# Side-chain replacements in a minibinder against integrin beta-1-B-like

The starting design was a helical minibinder of 65 residues, modelled against a cysteine-rich portion of integrin beta-1-B-like. All structures and outcomes were computed from predicted interfaces, and none was measured.

Target sequence: MDKSTDICSNNGDCVCGTCECKKRENPEERYSGKYCECDNFNCDRSNNKLCGGHGRCECRVCYCDANYTGSACDCSLDTSTCLAKNKQICNGRGTCECGVCKCTDPKFQGATCEECPTCPGVCTEHK

Starting design: GKSVSGMTEEEAVKYLERLAKAKKPEEYLRAMREYLKGRKIQYPIEQYIKNLYYNNFIKPFYESQ

This is the structural model for those sequences.
Amino acid sequence: MDKSTDICSNNGDCVCGTCECKKRENPEERYSGKYCECDNFNCDRSNNKLCGGHGRCECRVCYCDANYTGSACDCSLDTSTCLAKNKQICNGRGTCECGVCKCTDPKFQGATCEECPTCPGVCTEHK
Amino acid sequence: GKSVSGMTEEEAVKYLERLAKAKKPEEYLRAMREYLKGRKIQYPIEQYIKNLYYNNFIKPFYESQ
């Protein structure tokens, strides 16, 4: 429901008691809804694309394609980029978030948390 | 409106469910967008709250045309 002071949400004209929604220069952009309160172009963008180019904008909400999530569909659910050579997600040392490993222990680094620069052969370990 | 960024996932979902029941589409949209931006999203929860918005506020408008 639009606000009580805005005729057709300022996106249309009241004609014979019915809102007729404005047309946009881009014919793919439209207003919709009983009071022209919805549109398909005011969704979040990622990489300068509506819904990241991985979803459809409906009533200001991105509905993402399969394997994408996030408000702008900019989070890939594909975990293959997190799969380490040992066949474990992030070498078992982190979580895969949006196709990127988040290492749980900061001493681990690298794309699949495979590196530990401070681990091997630390001379300060006894003996 | 309430900020959902400090809520647990369960609290945020319950808040959104209450907004849908109270028929408050603009606050629902604001809160849902804040929730989705503030978190690395669990796909089932994202789908649930988006579908709840669609079924309560978008689908009925199309059916009333």

The binder rested its second and third helices on a patch of target strands and loops. From helix 2, Leu29, Met32 and Leu36 packed against the target, while Arg33 and Lys37 formed salt bridges with target Asp44. Helix 3 stretched from Tyr43, against target Leu77, to Phe61, against target Gly33 and Lys34. Between them, the target's strand residue Val61 was covered by binder Met32, Lys50 and Tyr53.

Each round altered the parent sequence, meaning the best design up to that point, and was compared with it.

## Round 1: F61L

Phe61, late in helix 3, lay against target loop residues Gly33 and Lys34. Variant F61L showed essentially no change in predicted affinity and was not adopted. Leucine still reached Gly33 and exchanged Lys34 for target Glu37, suggesting that this spot did not need an aromatic ring.

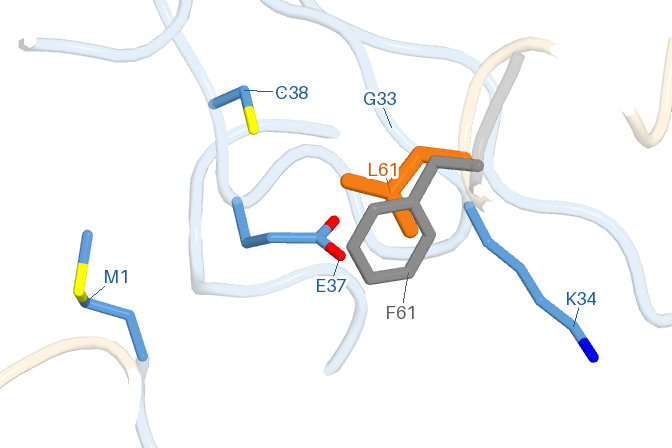
F61L near target Gly33, Lys34 and Glu37, with the old side chain gray, the new one orange and target residues blue. The close-ups each come from a single predicted structure, whose polar contacts are dashed; some don't hold up in repeat predictions, and the text doesn't count them.

## Round 2: K50Q

Lys50 in helix 3 packed against target Val61 and hydrogen-bonded to the backbone of target Cys62. With K50Q in place, the target was predicted to be engaged less well than by the parent sequence. The variant could not be placed reliably. Glutamine is shorter and uncharged, and may have been unable to both cover the valine and reach the backbone.

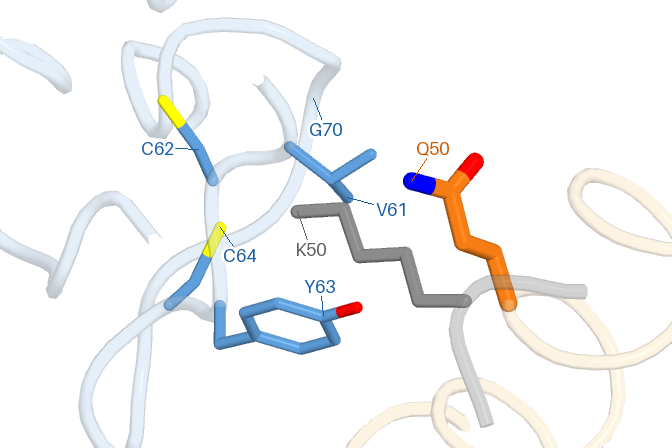
K50Q beside target Val61, Cys62 and Tyr63.

## Round 3: Y54I

One helical turn further on, Tyr54 rested against target Tyr63. The binder carrying Y54I underperformed the parent sequence in modelled binding, and its position on the target was uncertain. A branched aliphatic side chain probably made a poor substitute for a broad ring against another aromatic residue.

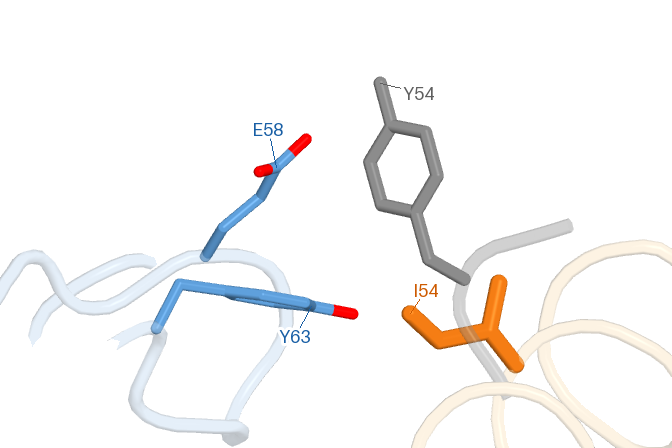
Y54I with target Glu58 and Tyr63.

## Round 4: L36A

Leu36 in helix 2 touched Ser71 in a target loop. As a result of L36A, predicted affinity was lost. No dependable binding mode emerged, plausibly because a lone methyl group left empty the space that leucine had filled.

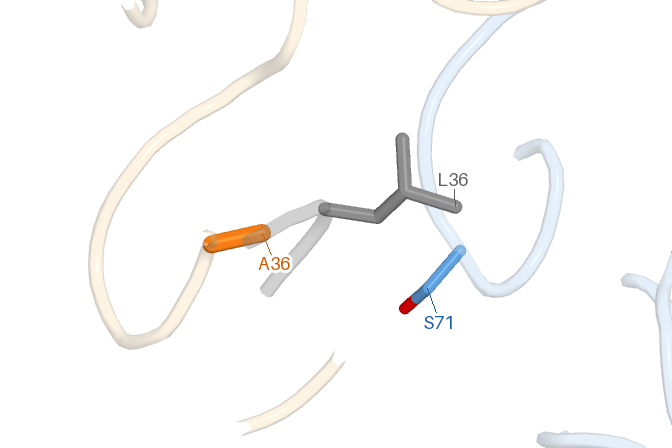
L36A superposed on the parent's pose, next to target Ser71.

## Round 5: E46N

Glu46 in helix 3 packed against target Thr69 and hydrogen-bonded both to it and to the backbone of target Gly70. Carrying E46N, the binder was impaired in computed binding, and its placement was unresolved. Asparagine can form hydrogen bonds, but it may have lacked the reach or charge suited to this loop.

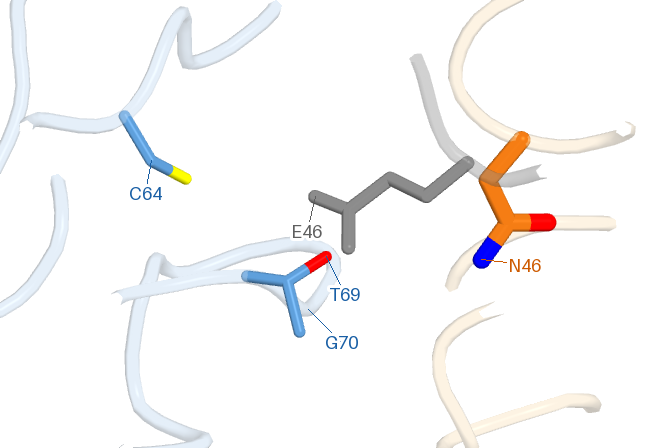
E46N facing target Thr69 and Gly70.

## Round 6: E46D and F61L

This round shortened Glu46, the partner of target Thr69 and Gly70, and again replaced Phe61 beside target Gly33 and Lys34. The double variant showed a loss in predicted affinity and had no well-defined pose. Since F61L alone had been neutral, E46D was the likelier cause, implying that negative charge was insufficient without glutamate's length.

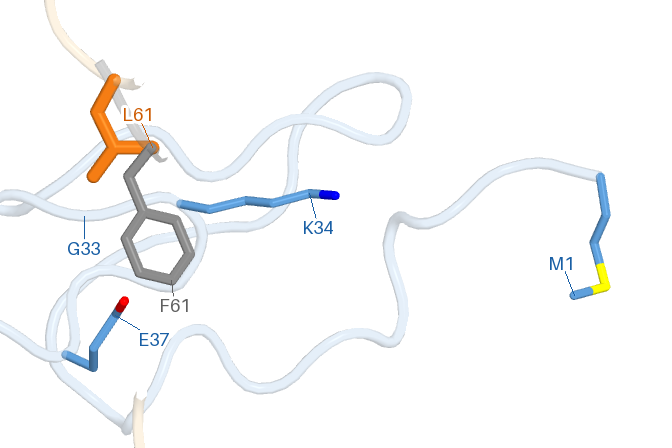
The F61L replacement of this pair, near target Gly33, Lys34 and Glu37.

## Round 7: P25F

Pro25, early in helix 2, had no persistent contact with the target. With P25F in place, the target was engaged better in the model, and the variant became the parent sequence. The ring packed against target Glu37, Cys59 and Arg60. Binder Glu26 also gained a salt bridge with Arg60, and binder Tyr53 a hydrogen bond to the Cys59 backbone. The larger side chain appeared to extend the interface onto unused surface.

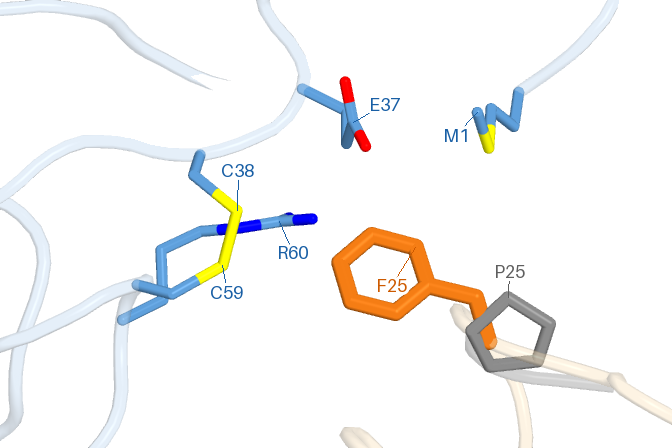
P25F among target Glu37, Cys38, Cys59 and Arg60.

## Round 8: E46I

In the new parent, Glu46 still packed against target Thr69 and bonded to the target Gly70 backbone. The binder carrying E46I fell far short of the parent sequence in predicted binding and found no trustworthy pose. Isoleucine's side chain cannot form hydrogen bonds; taken with the asparagine and aspartate variants, this suggested a need for both length and a polar tip.

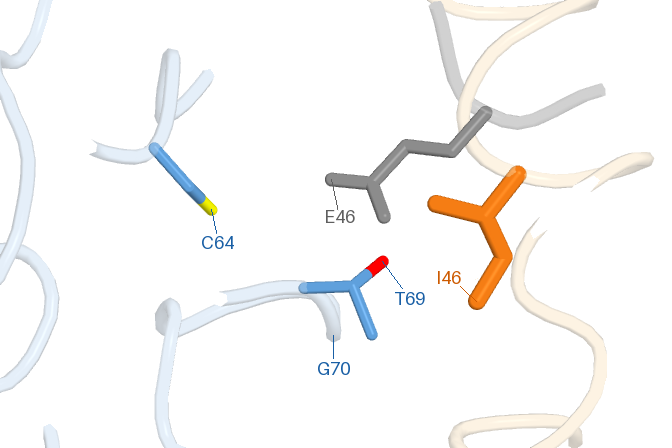
E46I beside target Cys64, Thr69 and Gly70.

## Round 9: K37H

Lys37 in helix 2 formed a salt bridge with Asp44 in a target loop. As a result of K37H, much predicted affinity was lost, and the complex could not be modelled with confidence. Histidine is shorter and mostly uncharged at neutral pH, so it probably could not sustain the ion pair.

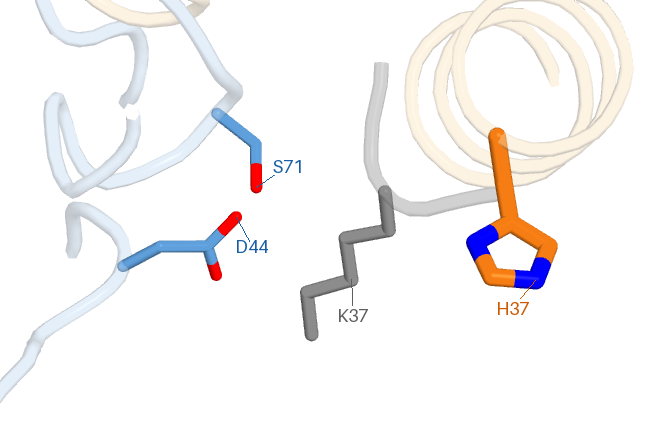
K37H superposed on the parent's pose, with target Asp44 and Ser71.

## Round 10: Y53F

Tyr53 in helix 3 packed against target Val61 and hydrogen-bonded to the target Cys59 backbone. Carrying Y53F, the binder was improved in predicted binding, and the replacement was kept. Phenylalanine gave up the hydrogen bond and packed against both residues, so this nonpolar patch apparently valued the ring above the hydroxyl. Elsewhere, binder Phe25 and Lys50 gained backbone hydrogen bonds with target Asp2 and Tyr63, respectively, and binder Lys40 paired with target Glu97.

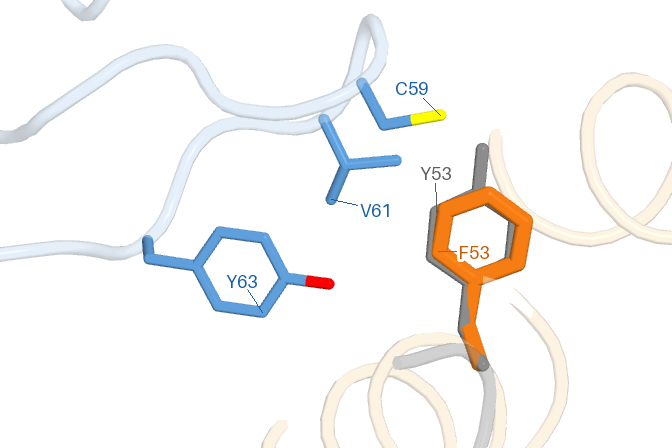
Y53F with target Cys59, Val61 and Tyr63.

## Round 11: I58N

Ile58 in helix 3 lay against target Glu58 and Cys59. Variant I58N showed a large loss in computed affinity, with no reliable placement. A polar amide was presumably costly where hydrocarbon had covered the target's cysteine.

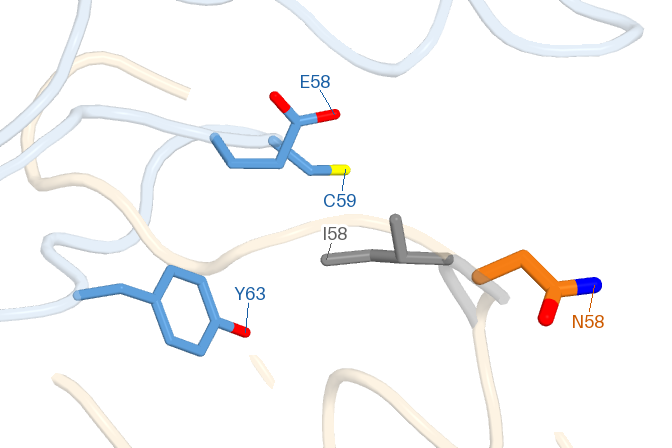
I58N superposed on the parent's pose, near target Glu58, Cys59 and Tyr63.

## Round 12: R33K

Arg33 in helix 2 made a salt bridge with target Asp44. With R33K in place, the target was predicted to be engaged about as well as before, and the parent sequence was retained. Lysine bonded to the backbone of target Arg60 instead. Binder Tyr43 gained packing against target Thr69, while binder Phe25 lost its bond to target Asp2. Either long, basic side chain seemed able to find a partner here.

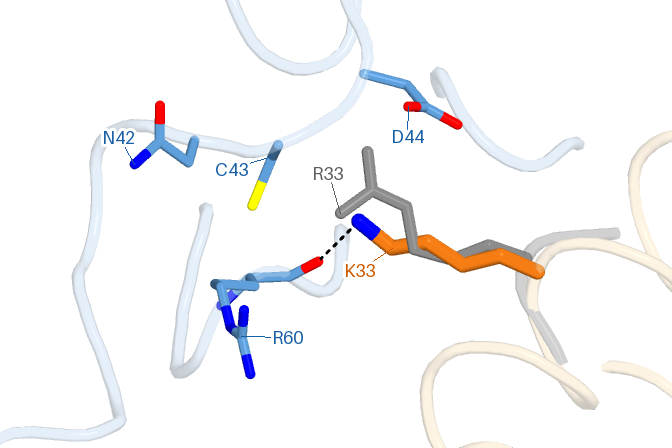
R33K among target Asn42, Asp44 and Arg60.

## Round 13: R33K and K50L

The replacement of Arg33, the partner of target Asp44, was combined with one at Lys50, which packed against target Val61 and made hydrogen bonds involving target Cys62, Tyr63 and Gly70. The binder carrying both greatly underperformed the parent sequence in modelled binding, and its pose was indeterminate. R33K alone had been tolerated, which pointed to K50L. Like glutamine, leucine lacks the long reach and charged amine that probably suited the target's backbone carbonyls.

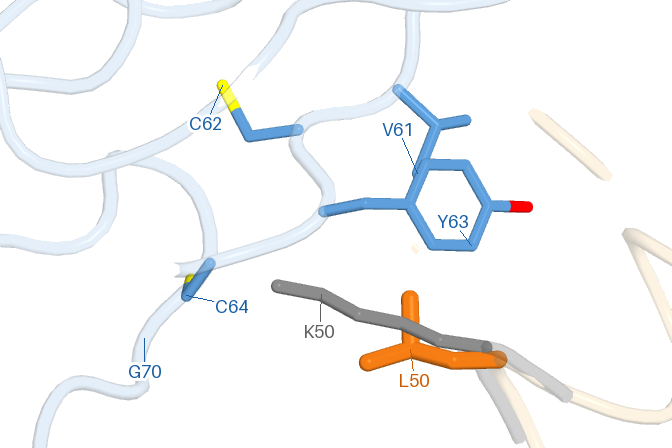
The K50L replacement of this pair, beside target Val61, Cys62, Tyr63 and Gly70.

## Round 14: F53L

Phe53 covered target Cys59 and Val61. As a result of F53L, predicted affinity dropped sharply. Leucine touched only Val61, and the bonds from binder Phe25 to target Asp2 and from binder Arg33 to target Asp44 disappeared. Hydrophobicity alone seemed inadequate without a ring spanning the patch.

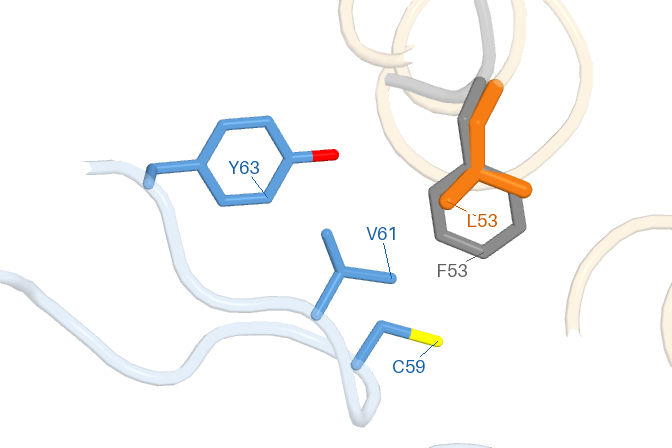
F53L facing target Cys59, Val61 and Tyr63.

## Round 15: F53V

The same ring over target Cys59 and Val61 was next replaced with valine. Carrying F53V, the binder was severely impaired in predicted binding and could not be positioned with any certainty. Valine is smaller still and less favorable in helices, and the result supported a preference for an aromatic residue.

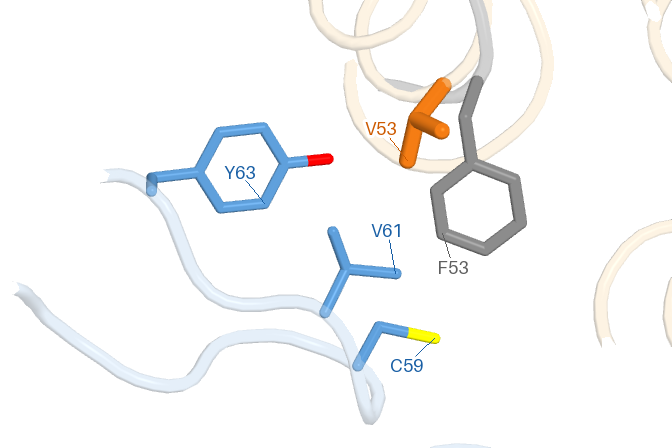
F53V superposed on the parent's pose, with target Cys59, Val61 and Tyr63.

## Round 16: M32L

Met32 in helix 2 packed against target Val61. Variant M32L showed a gain in predicted affinity and became the parent sequence. Leucine kept the same partner, and binder Phe25 ceased to touch target Arg60, so the contacts did not explain the gain. A less flexible side chain may simply have fitted more snugly.

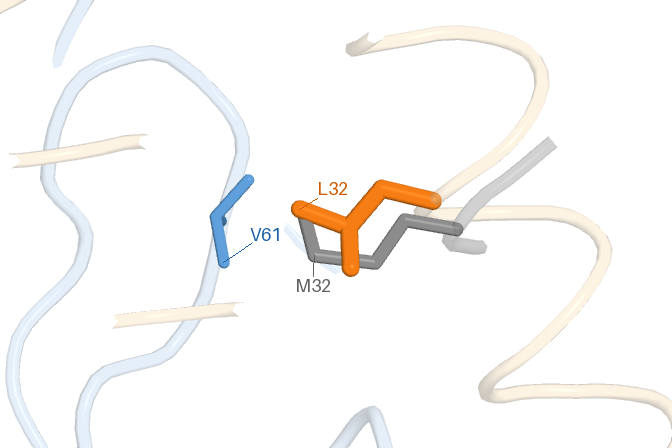
M32L next to target Val61.

## Round 17: K40Y

Lys40, in the binder loop between helices 2 and 3, had no lasting target contact in this parent. With K40Y in place, modelled engagement was about equal to that of the parent sequence, which was retained. Tyrosine found no consistent partner either. Neighboring Ile41 lost its packing against target Thr69 and Cys75, at no evident cost.

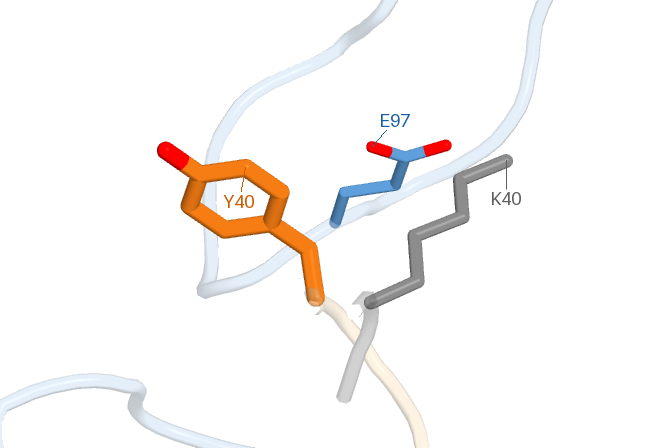
K40Y with target Glu97.

## Round 18: L29R and K37R

Both replacements lay in helix 2, where Leu29 packed against target Arg60 and Lys37 paired with target Asp44. The binder carrying both outperformed the parent sequence in predicted binding, and both were carried forward. Arg29 bonded to the backbone of target Glu37 and packed against target Cys59 and Arg60, while Arg37 preserved the salt bridge. The added contacts may have outweighed the like charges of Arg29 and target Arg60, and the loss of binder Glu26's salt bridge to Arg60. Neither replacement was tested alone, so the gain could not be assigned to one.

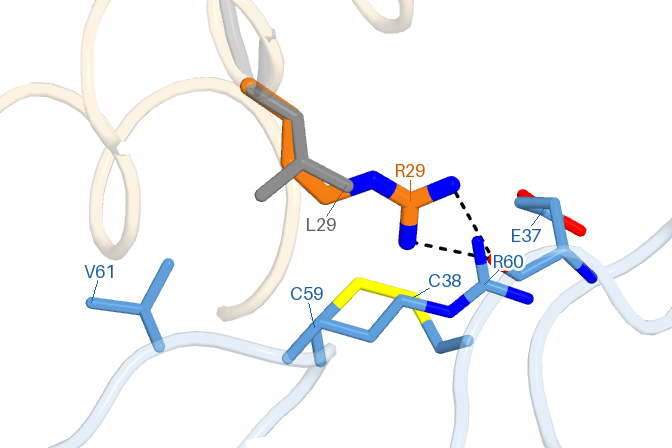
The L29R replacement of this pair, among target Glu37, Cys59 and Arg60.

## Round 19: K21E and E46D

Lys21 in helix 1 made no regular target contact, whereas Glu46 held target Thr69 and Gly70. As a result of K21E and E46D together, a large amount of predicted affinity was lost. Neither new residue maintained a target contact, and binder Arg33 lost a hydrogen bond to the target Asn42 backbone. The shortened acid fitted the earlier results at position 46, although a contribution from K21E could not be excluded.

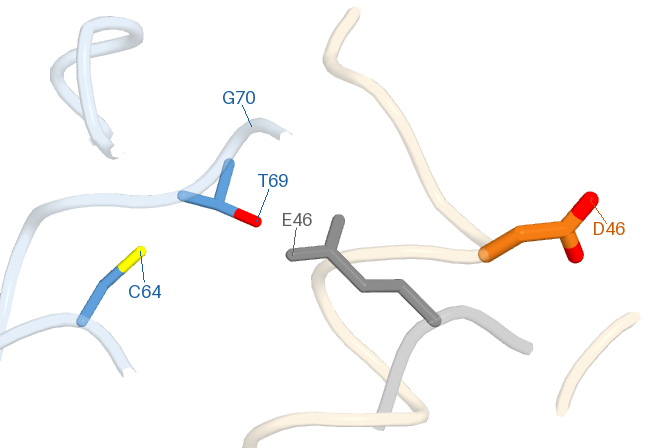
The E46D replacement of this pair, near target Thr69 and Gly70.

## The final design

The best design came from round 18 and carried P25F, L29R, M32L, K37R and Y53F. Its predicted binding was far better than that of the starting design, and its interface was modelled with confidence.

Final design: GKSVSGMTEEEAVKYLERLAKAKKFEEYRRALREYLRGRKIQYPIEQYIKNLFYNNFIKPFYESQ

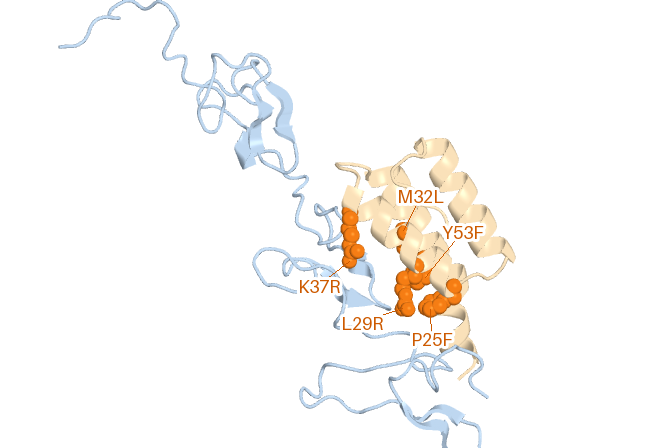
The whole final complex, with the target pale blue, the binder pale orange and side chains that differ from the start as orange spheres.

## What the predictions favored

The predictions favored nonpolar cover over target Cys59 and Val61, supplied by binder Phe25, Leu32, Phe53 and Ile58. At position 53, phenylalanine did best, followed by tyrosine, with aliphatic residues far behind. Tyr54 against target Tyr63 and Leu36 against target Ser71 were preferred to the smaller residues tried.

Around this center, the models favored long, charged side chains: Glu46 for target Thr69 and Gly70, Lys50 for the backbone around target Cys62, and lysine or arginine at 37 for target Asp44. Arg29 reached the target Glu37 backbone, but its benefit was seen only together with Arg37. Binder positions 33, 40 and 61 each tolerated the one alternative tested.

The changes to avoid, on these predictions, were shortening or neutralizing binder residues 37, 46 and 50, removing the rings at 53 and 54, shrinking Leu36, and putting a polar residue at 58.